The binder covers a mostly helical patch on a TIGR02444 family protein from Sphingomonadales, where hydrophobic side chains lie among charged ones and short loops expose their backbone. The binder is a 116-residue nanobody that reaches this surface with its three variable loops, CDR1, CDR2 and CDR3.

Target sequence: MTVARLSREACSLWQFSLAVYEQPQVPPACLMLQDCYGVDVNLLLYAGWRAWRGDALSDAGCVSALRRSDIWRQELVFPLRALRRRAGDLARENPGFAQAYAAVKSCELELEKQQQAMLADGWVHDQGAEADIATTLQVFAASMGIIEEGEVKPALATITAAMESIAR

Starting nanobody: QVQLVESGGGLVQPRGSLRLSCAASGFDIFLYATSWYRQAPGKEREMVSTIYGYNGVTNYSDSVKGRFTISRDNAKNTVYLHMNSLKPEDTAVYYCNARGARLNPWGQGTQVTVSS

Predicted structure:
């Protein structure tokens, strides 16, 4: 185990995700994957983070990660995200709704942080998984059946470059 | 064993409606992109609609947008295609396909015929 590897093991999924998302090209690529192809961005970040740390997910690892947080996402995150979008529409028409809208946004963020904590807490070594970030994200997209959609590979390349730029 | 079985096809009058079902076994449709395709006699198979795994985002070809709705029921492991305002040019064999499953399965098809 090297000093660089130890440093990467100290960086949490949430810290990694924030550093990746601060890069201006990342949010549009993630939004496109989410809105056009149904990608769970937290799961994508988790897969990339595992590879960045040197413990990449296999196909089976990706499926396991999807299932680990499924109830949380289906019953809490997705309904709240839908509510937040509707509340945003109403707040644009009714300024008096602004504080309620802000509260819903804050709640959504906390649920997404919890989803990431659930993904990271369920960590199991994927035995011999030595794939780089690019390969890992391509395997992720292939597991979801979207790798051949025309916009997906360029978006993954953008996100991969952003992840690779994160300091040790 | 990975399998998709379509049902719900039939003969319908113009401007009528049908609901097609695509029942999956051997895998969980929640995790994968599932698409409806159609093939009219002498034509290439064309994409009609897709529901993507996990988040359930949908996409439609221009020829059916606004008339057809794709949906799924994860508890029944089934994808549906609700077809409204049907036209004679919608006449085809309709197939479902899942991507991301190891074998990338196709169903055997269900005939939809819109009388002219």
């Amino acid at each position: 185990m090297t000093v660089a590897r130890l440093s990467r093991e100290a960086c949490s999924l949430w810290q990694f995700s924030l550093a990746v998302y601060e890069q201006p090209q990342v949010p549009p690529a993630c939004l496109m994957l989410q809105d056009c192809y149904g990608v769970d961005v937290n799961l994508l970040l988790y897969a990339g983070w595992r590879a960045w740390r040197g413990d990449a997910l296999s196909d089976a690892g990706c499926v396991s990660a999807l299932r680990r947080s499924d109830i949380w996402r289906q019953e809490l995150v997705f309904p709240l995200r839908a509510l937040r979008r509707r509340a945003g529409d109403l707040a644009r028409e009714n300024p008096g709704f602004a504080q309620a809208y802000a509260a819903v946004k804050s709640c959504e963020l906390e649920l997404e942080k919890q989803q990431q904590a659930m993904l990271a807490d369920g960590w199991v070594h994927d035995q011999g998984a030595e794939a780089d970030i690019a390969t890992t994200l391509q395997v992720f997209a292939a597991s979801m059946g979207i790798i051949e959609e025309g916009e997906v590979k360029p978006a993954l390349a953008t996100i991969t470059a952003a992840m690779e730029s994160i300091a040790r | 064993q990975v399998q998709l079985v379509e049902s719900g096809g039939g003969l319908v009058q113009p401007r009528g409606s049908l609901r097609l079902s695509c029942a999956a076994s051997g895998f969980d449709i929640f995790l994968y992109a599932t698409s409806w395709y159609r093939q009219a006699p002498g034509k290439e198979r064309e994409m009609v609609s897709t529901i993507y795994g996990y988040n359930g985002v949908t996409n439609y070809s221009d020829s059916v947008k606004g008339r057809f709705t794709i949906s799924r029921d994860n508890a029944k492991n089934t994808v549906y295609l609700h077809m409204n305002s049907l036209k004679p040019e919608d006449t085809a064999v309709y197939y479902c396909n899942a991507r991301g499953a190891r074998l990338n399965p196709w169903g055997q098809g269900t005939q939809v015929t819109v009388s002219s």

Residues are numbered sequentially along each chain, not by an antibody scheme. Every structure here is a computed model, and every binding outcome is a prediction drawn from such models. All replacements are in the binder, and each variant is built on and compared with the baseline, the best design so far.

## Variant 1: positions 31, 33 and 57

Problem: Binder L31 packs against target L66, A33 forms a backbone hydrogen bond with target M144, and V57 rests on target D35, C36 and G38. What do L31G, A33P and V57K do together?

Solution: Predicted affinity decreases, and no reliable pose emerges. Proline lacks a backbone NH and could disturb the bond to M144, but any of the three replacements may be responsible.

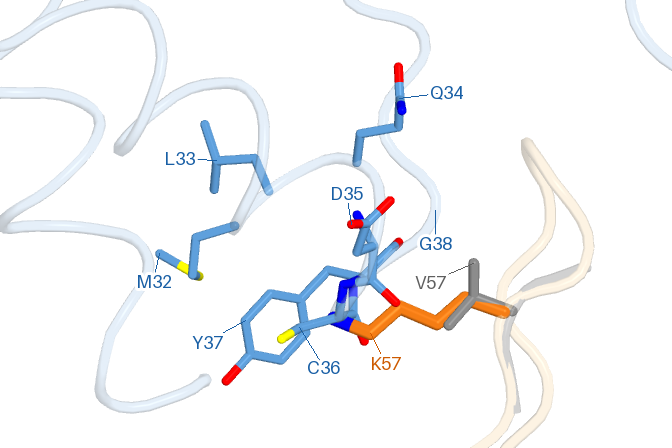
V57K is overlaid on the baseline pose near target D35, C36 and G38, with the old side chain gray, the new one orange and target residues blue. Throughout, dashed lines are the polar contacts of just the one model drawn; a bond that most other predictions lack is treated as absent in the text.

## Variant 2: position 31

Problem: L31I alone moves the branch point of the leucine that touches target L66. Does that matter?

Solution: Predicted affinity is essentially unchanged, so the baseline stays. I31 contacts target V63 instead, apparently trading one hydrophobic contact for a comparable one.

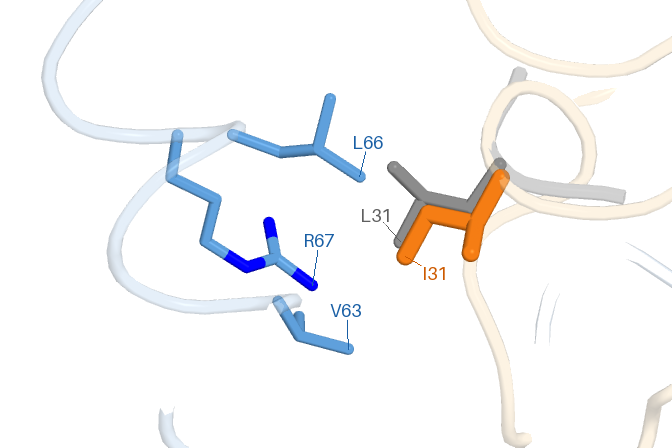
L31I is shown with target V63, L66 and R67.

## Variant 3: positions 30, 52 and 100

Problem: Binder F30 lies against target D70. Y52 packs against target Y37, I146 and E149 and hydrogen-bonds to E149, while G100 grazes target A142, S143 and G145. How does the combination F30I, Y52F and G100S fare?

Solution: It decreases predicted affinity and leaves the pose uncertain. Phenylalanine lacks the hydroxyl that can bond to E149, one plausible cost among three changes.

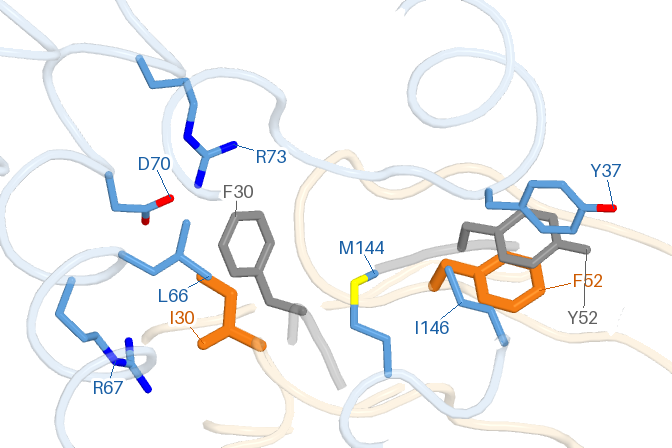
Y52F and F30I appear with target Y37, D70 and I146.

## Variant 4: positions 53, 57 and 99

Problem: Binder G53 brushes target G38, and V57 covers target D35, C36 and G38. R99 hydrogen-bonds to the backbone of target G145 and forms a salt bridge with E149. What follows from G53T, V57Q and R99L?

Solution: Predicted affinity decreases sharply, with no dependable pose. Leucine can make neither of arginine's polar interactions, though the two larger CDR2 residues may also interfere.

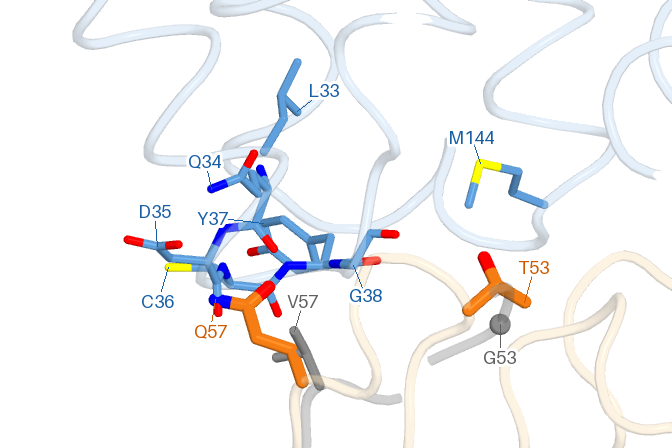
V57Q and G53T are overlaid on the baseline pose beside target D35, C36 and G38.

## Variant 5: positions 52, 54 and 100

Problem: Binder Y52 bonds to target E149, Y54 contacts target D40, L43, L66, R73 and M144, and G100 skims target G145. What happens with Y52H, Y54K and G100D?

Solution: The result is a decrease in predicted affinity, without a trustworthy pose. Two new charges and a shorter ring arrive together, so their effects cannot be separated.

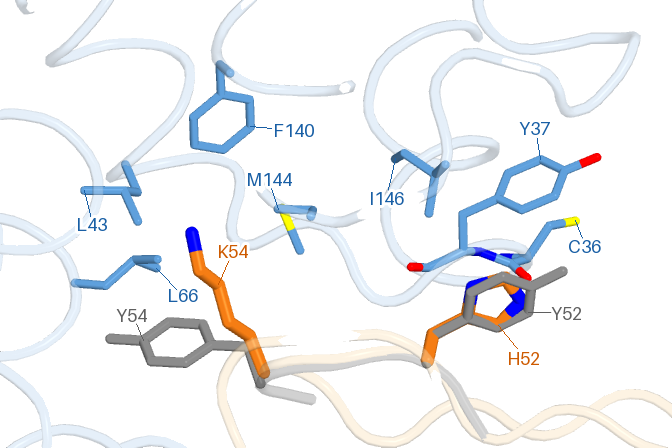
Y54K and Y52H are overlaid on the baseline pose near target Y37, L43, L66 and M144.

## Variant 6: positions 28, 32 and 52

Problem: Binder D28 only brushes target R67, as Y32 does target S143 and M144, while Y52 packs against target Y37 and I146. What is the effect of D28V, Y32T and Y52S?

Solution: Predicted affinity decreases steeply, and the binder has no convincing placement. Serine is probably too short to replace the packing of Y52, although the CDR1 changes may contribute.

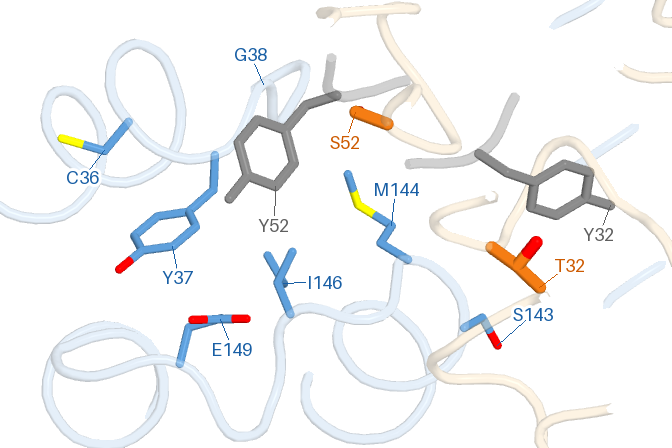
Y52S and Y32T are shown with target Y37, S143, I146 and E149.

## Variant 7: position 33

Problem: Binder A33 sits against target G145 and shares a backbone hydrogen bond with target M144. What does A33H do by itself?

Solution: It brings a large decrease in predicted affinity, and the pose becomes unreliable. The two backbones approach closely here, probably leaving no room for a ring.

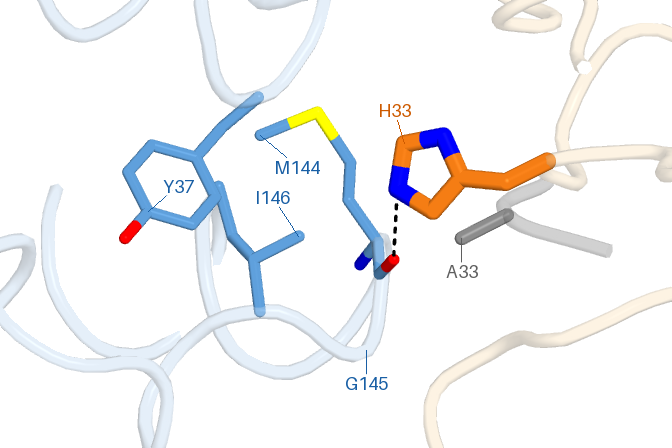
A33H appears beside target M144, G145 and I146.

## Variant 8: positions 52, 54 and 55

Problem: Binder Y52 bonds to target E149, Y54 touches target L43, L66 and M144, and N55 hydrogen-bonds to the backbone of target G38 and V39. How do Y52F, Y54S and N55K change things?

Solution: Predicted affinity decreases greatly, with no credible pose. Several CDR2 hydrogen bonds and packing contacts are put at risk at once, so no single cause stands out.

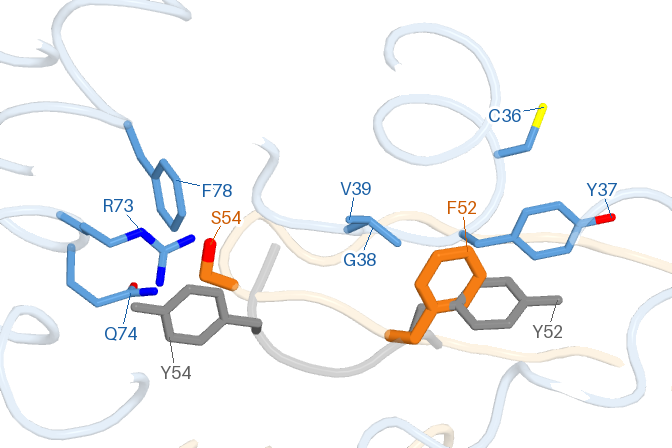
Y54S and Y52F are overlaid on the baseline pose near target Y37, G38 and R73.

## Variant 9: position 100

Problem: Binder G100 makes only glancing contact with target A142, S143 and G145. What does the extra methyl group of G100A do?

Solution: Predicted affinity decreases strongly, and no pose is well supported. Such light contacts do not explain the loss. CDR3 may need a backbone conformation that favors glycine, or there may be no space for a side chain.

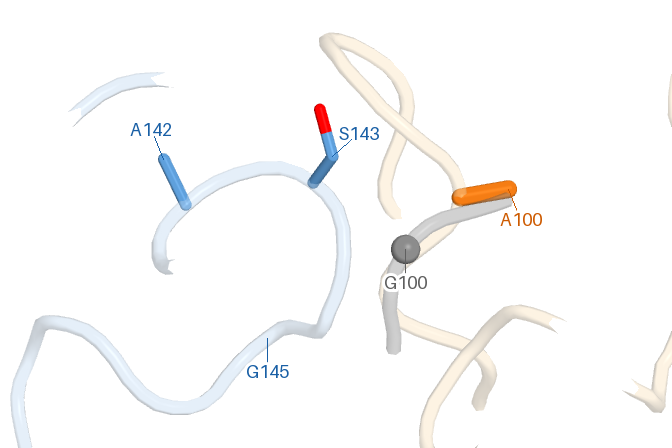
G100A is shown with target A142, S143 and G145.

## Variant 10: position 32

Problem: Binder Y32 hardly touches target S143 and M144. How does Y32H, with its smaller ring, compare?

Solution: Predicted affinity increases greatly, and this variant becomes the baseline. H32 hydrogen-bonds to the backbone of target S143. Elsewhere, binder F30 gains packing against target L66, Y54 reaches target F140, and N55 adds a backbone hydrogen bond with target G38. Histidine seems to put a polar ring atom at the right distance, helping both CDR1 and CDR2 settle.

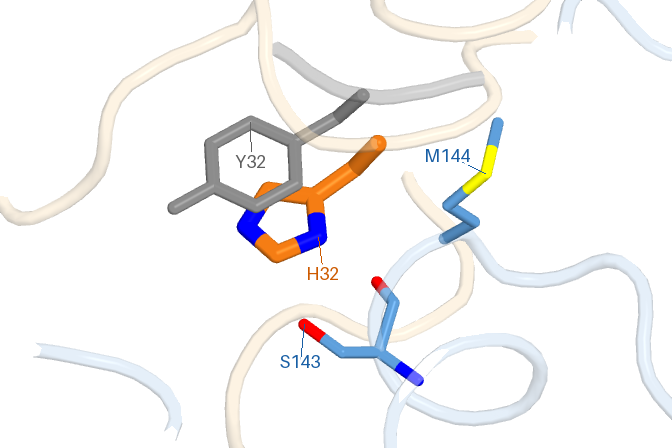
Y32H appears next to target S143 and M144.

## Variant 11: positions 55, 57 and 99

Problem: Binder N55 bonds to the backbone of target G38 and V39, V57 rests on target D35, C36 and G38, and R99 pairs with target E149. What comes of N55G, V57G and R99K?

Solution: A steep decrease in predicted affinity follows, with no reliable pose. The glycines remove packing surface and may loosen CDR2, while lysine keeps arginine's charge but not its geometry. Their separate costs are unknown.

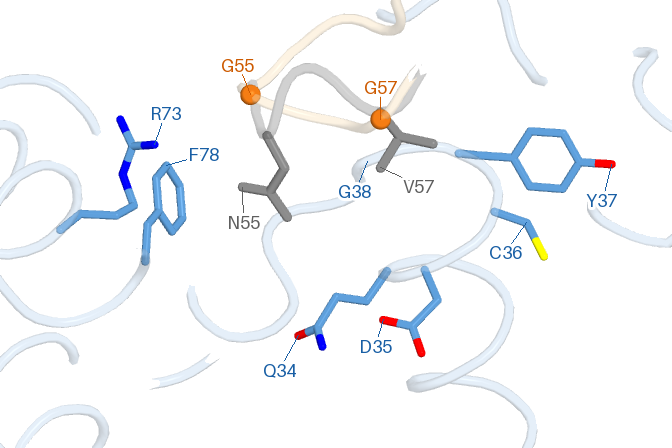
N55G and V57G are overlaid on the baseline pose near target D35, C36, G38 and F78.

## Variant 12: positions 52, 54 and 57

Problem: Binder Y52 packs against target Y37 and I146, Y54 against target L43, L66, F140 and M144, and V57 against target D35, C36 and G38. What do Y52N, Y54R and V57S do?

Solution: Predicted affinity decreases sharply, and the pose is unresolved. Polar or charged groups replace three packing residues, likely a poor match for their largely hydrophobic surroundings.

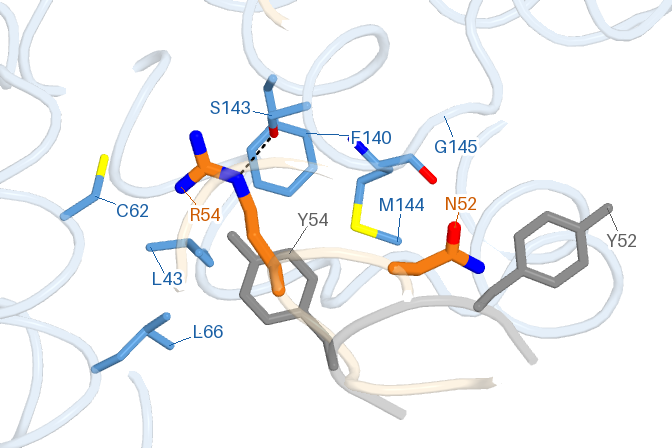
Y54R and Y52N are shown with target L43, L66, F140 and M144.

## Variant 13: positions 31, 54 and 55

Problem: In this baseline, binder L31 touches target V63, Y54 lies among target L43, L66, F140 and M144, and N55 bonds to the backbone of target G38 and V39. What is the effect of L31I, Y54T and N55G?

Solution: Predicted affinity increases, and all three are carried forward with H32. I31 packs against target V63, L66 and S143. T54 keeps the L66 contact, hydrogen-bonds to target R73 and bonds through its backbone to target Q74. G55 only grazes target G38 and F78, and binder F30 picks up target D70.

Glycine may let CDR2 shift so that threonine finds its polar partners, but the gain belongs to the set. L31I alone was neutral earlier, and the presence of N55G here suggests that the loss in variant 11 involved its companions.

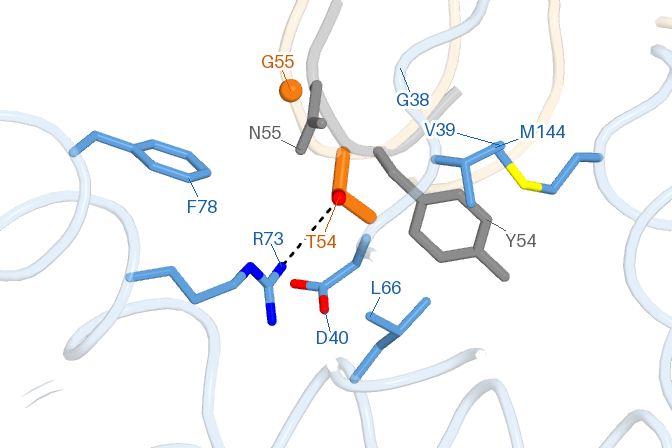
Y54T and N55G appear with target G38, L66, R73 and F78.

## Variant 14: positions 28, 52 and 100

Problem: Binder D28 now forms a salt bridge with target R67, Y52 still bonds to target E149, and G100 skims target A142, S143 and G145. How do D28Y, Y52R and G100I fare?

Solution: They greatly decrease predicted affinity and leave no dependable pose. Since even alanine was costly at position 100, isoleucine is a suspect, but the other replacements also disturb polar pairings.

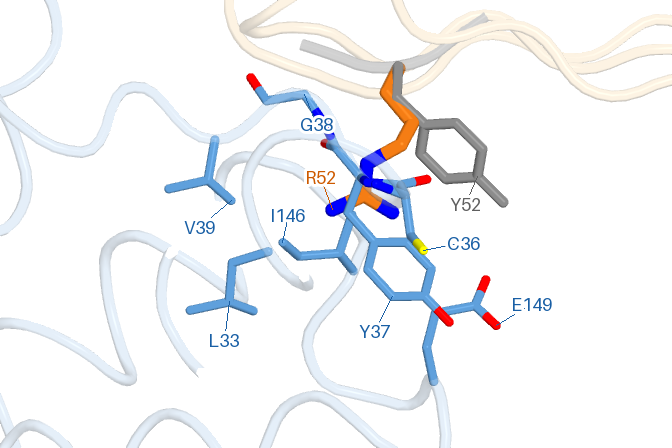
Y52R is overlaid on the baseline pose beside target Y37, I146 and E149.

## Variant 15: position 52

Problem: Binder Y52 packs against target Y37 and I146 and hydrogen-bonds to E149. What happens when Y52R alone puts a positive charge near that glutamate?

Solution: Predicted affinity decreases sharply. R52 forms a salt bridge with E149 and still touches Y37, but loses I146. Binder V57 gains contact with target Y37, while I31 and R99 lose their packing against target S143 and G145, respectively. The charge pair apparently cannot make up for tyrosine's fit, especially as R99 already pairs with E149.

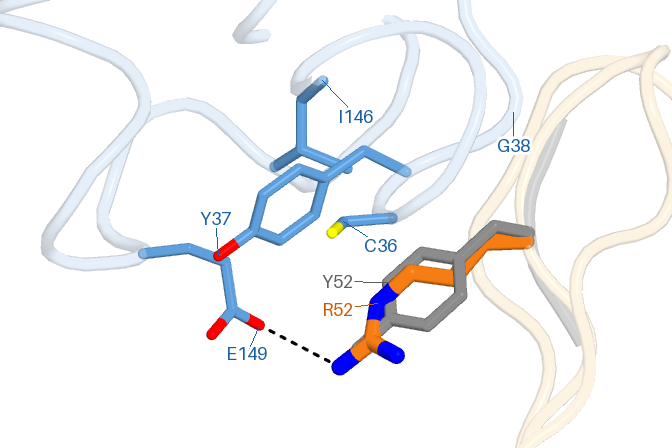
Y52R is shown with target Y37, I146 and E149.

## Variant 16: positions 30, 33 and 55

Problem: Binder F30 spreads over target L66, R67 and D70, A33 sits against target G145, and G55 brushes target G38 and F78. What follows from F30I, A33G and G55R?

Solution: The decrease in predicted affinity is large, and no convincing pose remains. Reduced CDR1 packing and a bulky arginine in CDR2 are both possible causes.

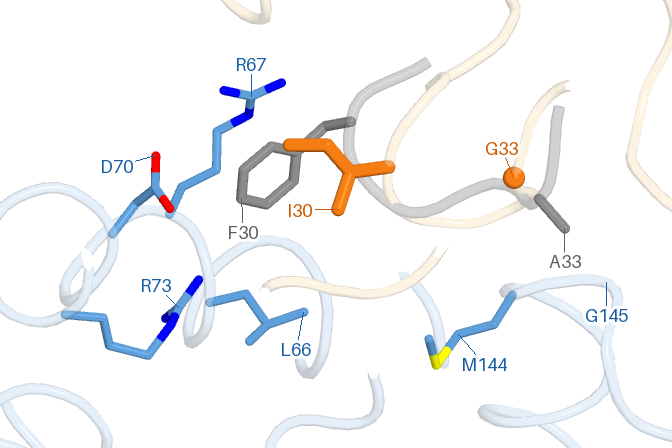
F30I and A33G are overlaid on the baseline pose near target L66, R67, D70 and G145.

## Variant 17: position 100

Problem: Binder G100 lies lightly against target A142, S143 and G145. What does the long, charged side chain of G100K do?

Solution: Predicted affinity decreases steeply, and the placement is uncertain. Alanine and lysine differ widely yet share an outcome, which suggests that glycine itself matters here.

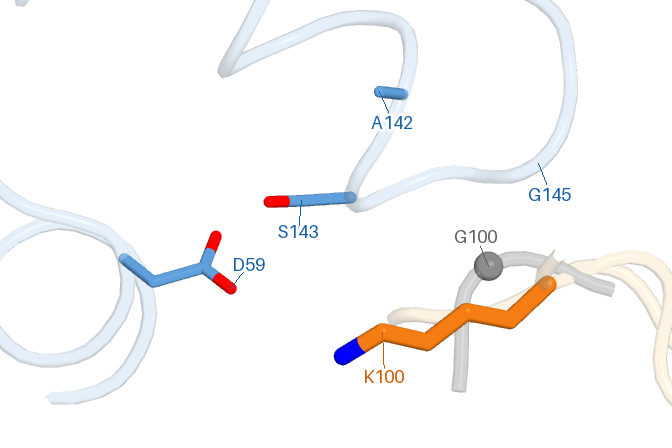
G100K appears with target D59, A142, S143 and G145.

## Variant 18: position 28

Problem: Binder D28 packs against target R67 and forms a salt bridge with it. How does D28Y fare alone?

Solution: It causes a large decrease in predicted affinity. Y28 packs against R67 and hydrogen-bonds to it, but the charge pairing is gone. Binder Y52 gains packing against target E149, while I31 loses target S143. A neutral hydrogen bond seems a poor substitute for this salt bridge.

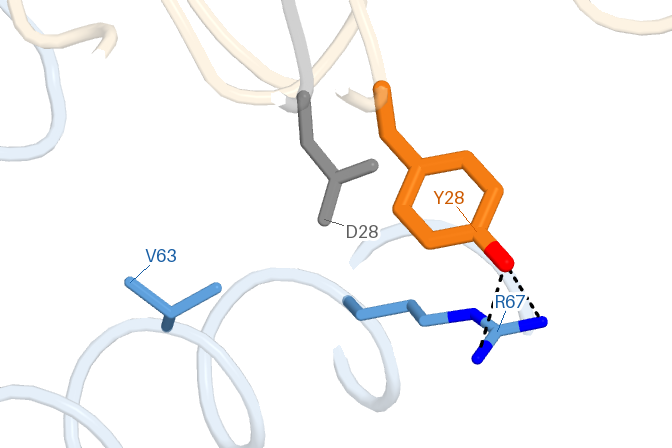
D28Y is shown with target V63 and R67.

## What this target wants

The best design is variant 13, carrying L31I, Y32H, Y54T and N55G. Its predicted affinity is far above that of the start, and its interface is modeled with confidence.

Final nanobody: QVQLVESGGGLVQPRGSLRLSCAASGFDIFIHATSWYRQAPGKEREMVSTIYGTGGVTNYSDSVKGRFTISRDNAKNTVYLHMNSLKPEDTAVYYCNARGARLNPWGQGTQVTVSS

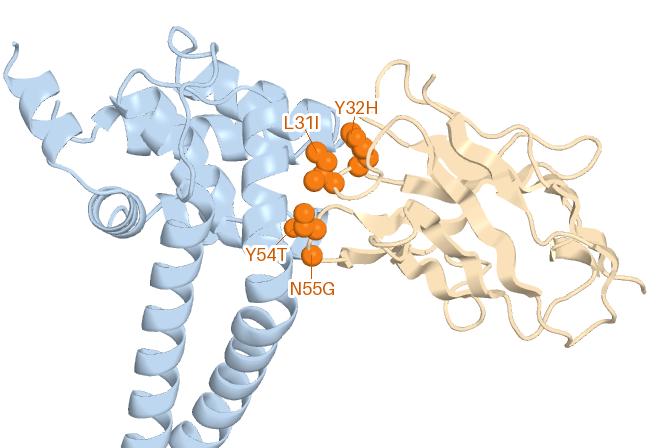
The whole final complex shows the target in pale blue and the binder in pale orange, with side chains that differ from the start as orange spheres.

In CDR1, the predictions favor an acidic residue at binder position 28 opposite target R67, and hydrophobic residues at 30 and 31 over target V63 and L66. Histidine at 32, bonding to the backbone of target S143, is the only single replacement that increases predicted affinity. A small alanine at 33 suits the close approach to target M144 and G145.

In CDR2, they favor tyrosine at 52, which combines packing against target Y37 and I146 with a hydrogen bond to E149. Threonine at 54, reaching target R73 and Q74, does well in combination with G55 and I31. In CDR3, they favor glycine at 100. Binder V57, against target D35, C36 and G38, and R99, paired with target E149, also support the modeled interface, although neither they nor F30 are ever replaced alone.

The predictions argue against a bulky residue at 33, a side chain at 100, losing the charge at 28, or giving up the ring at 52 for a salt bridge. Light contact is no guide to which positions can change, since Y32 and G100 both start out barely in contact and respond in opposite ways.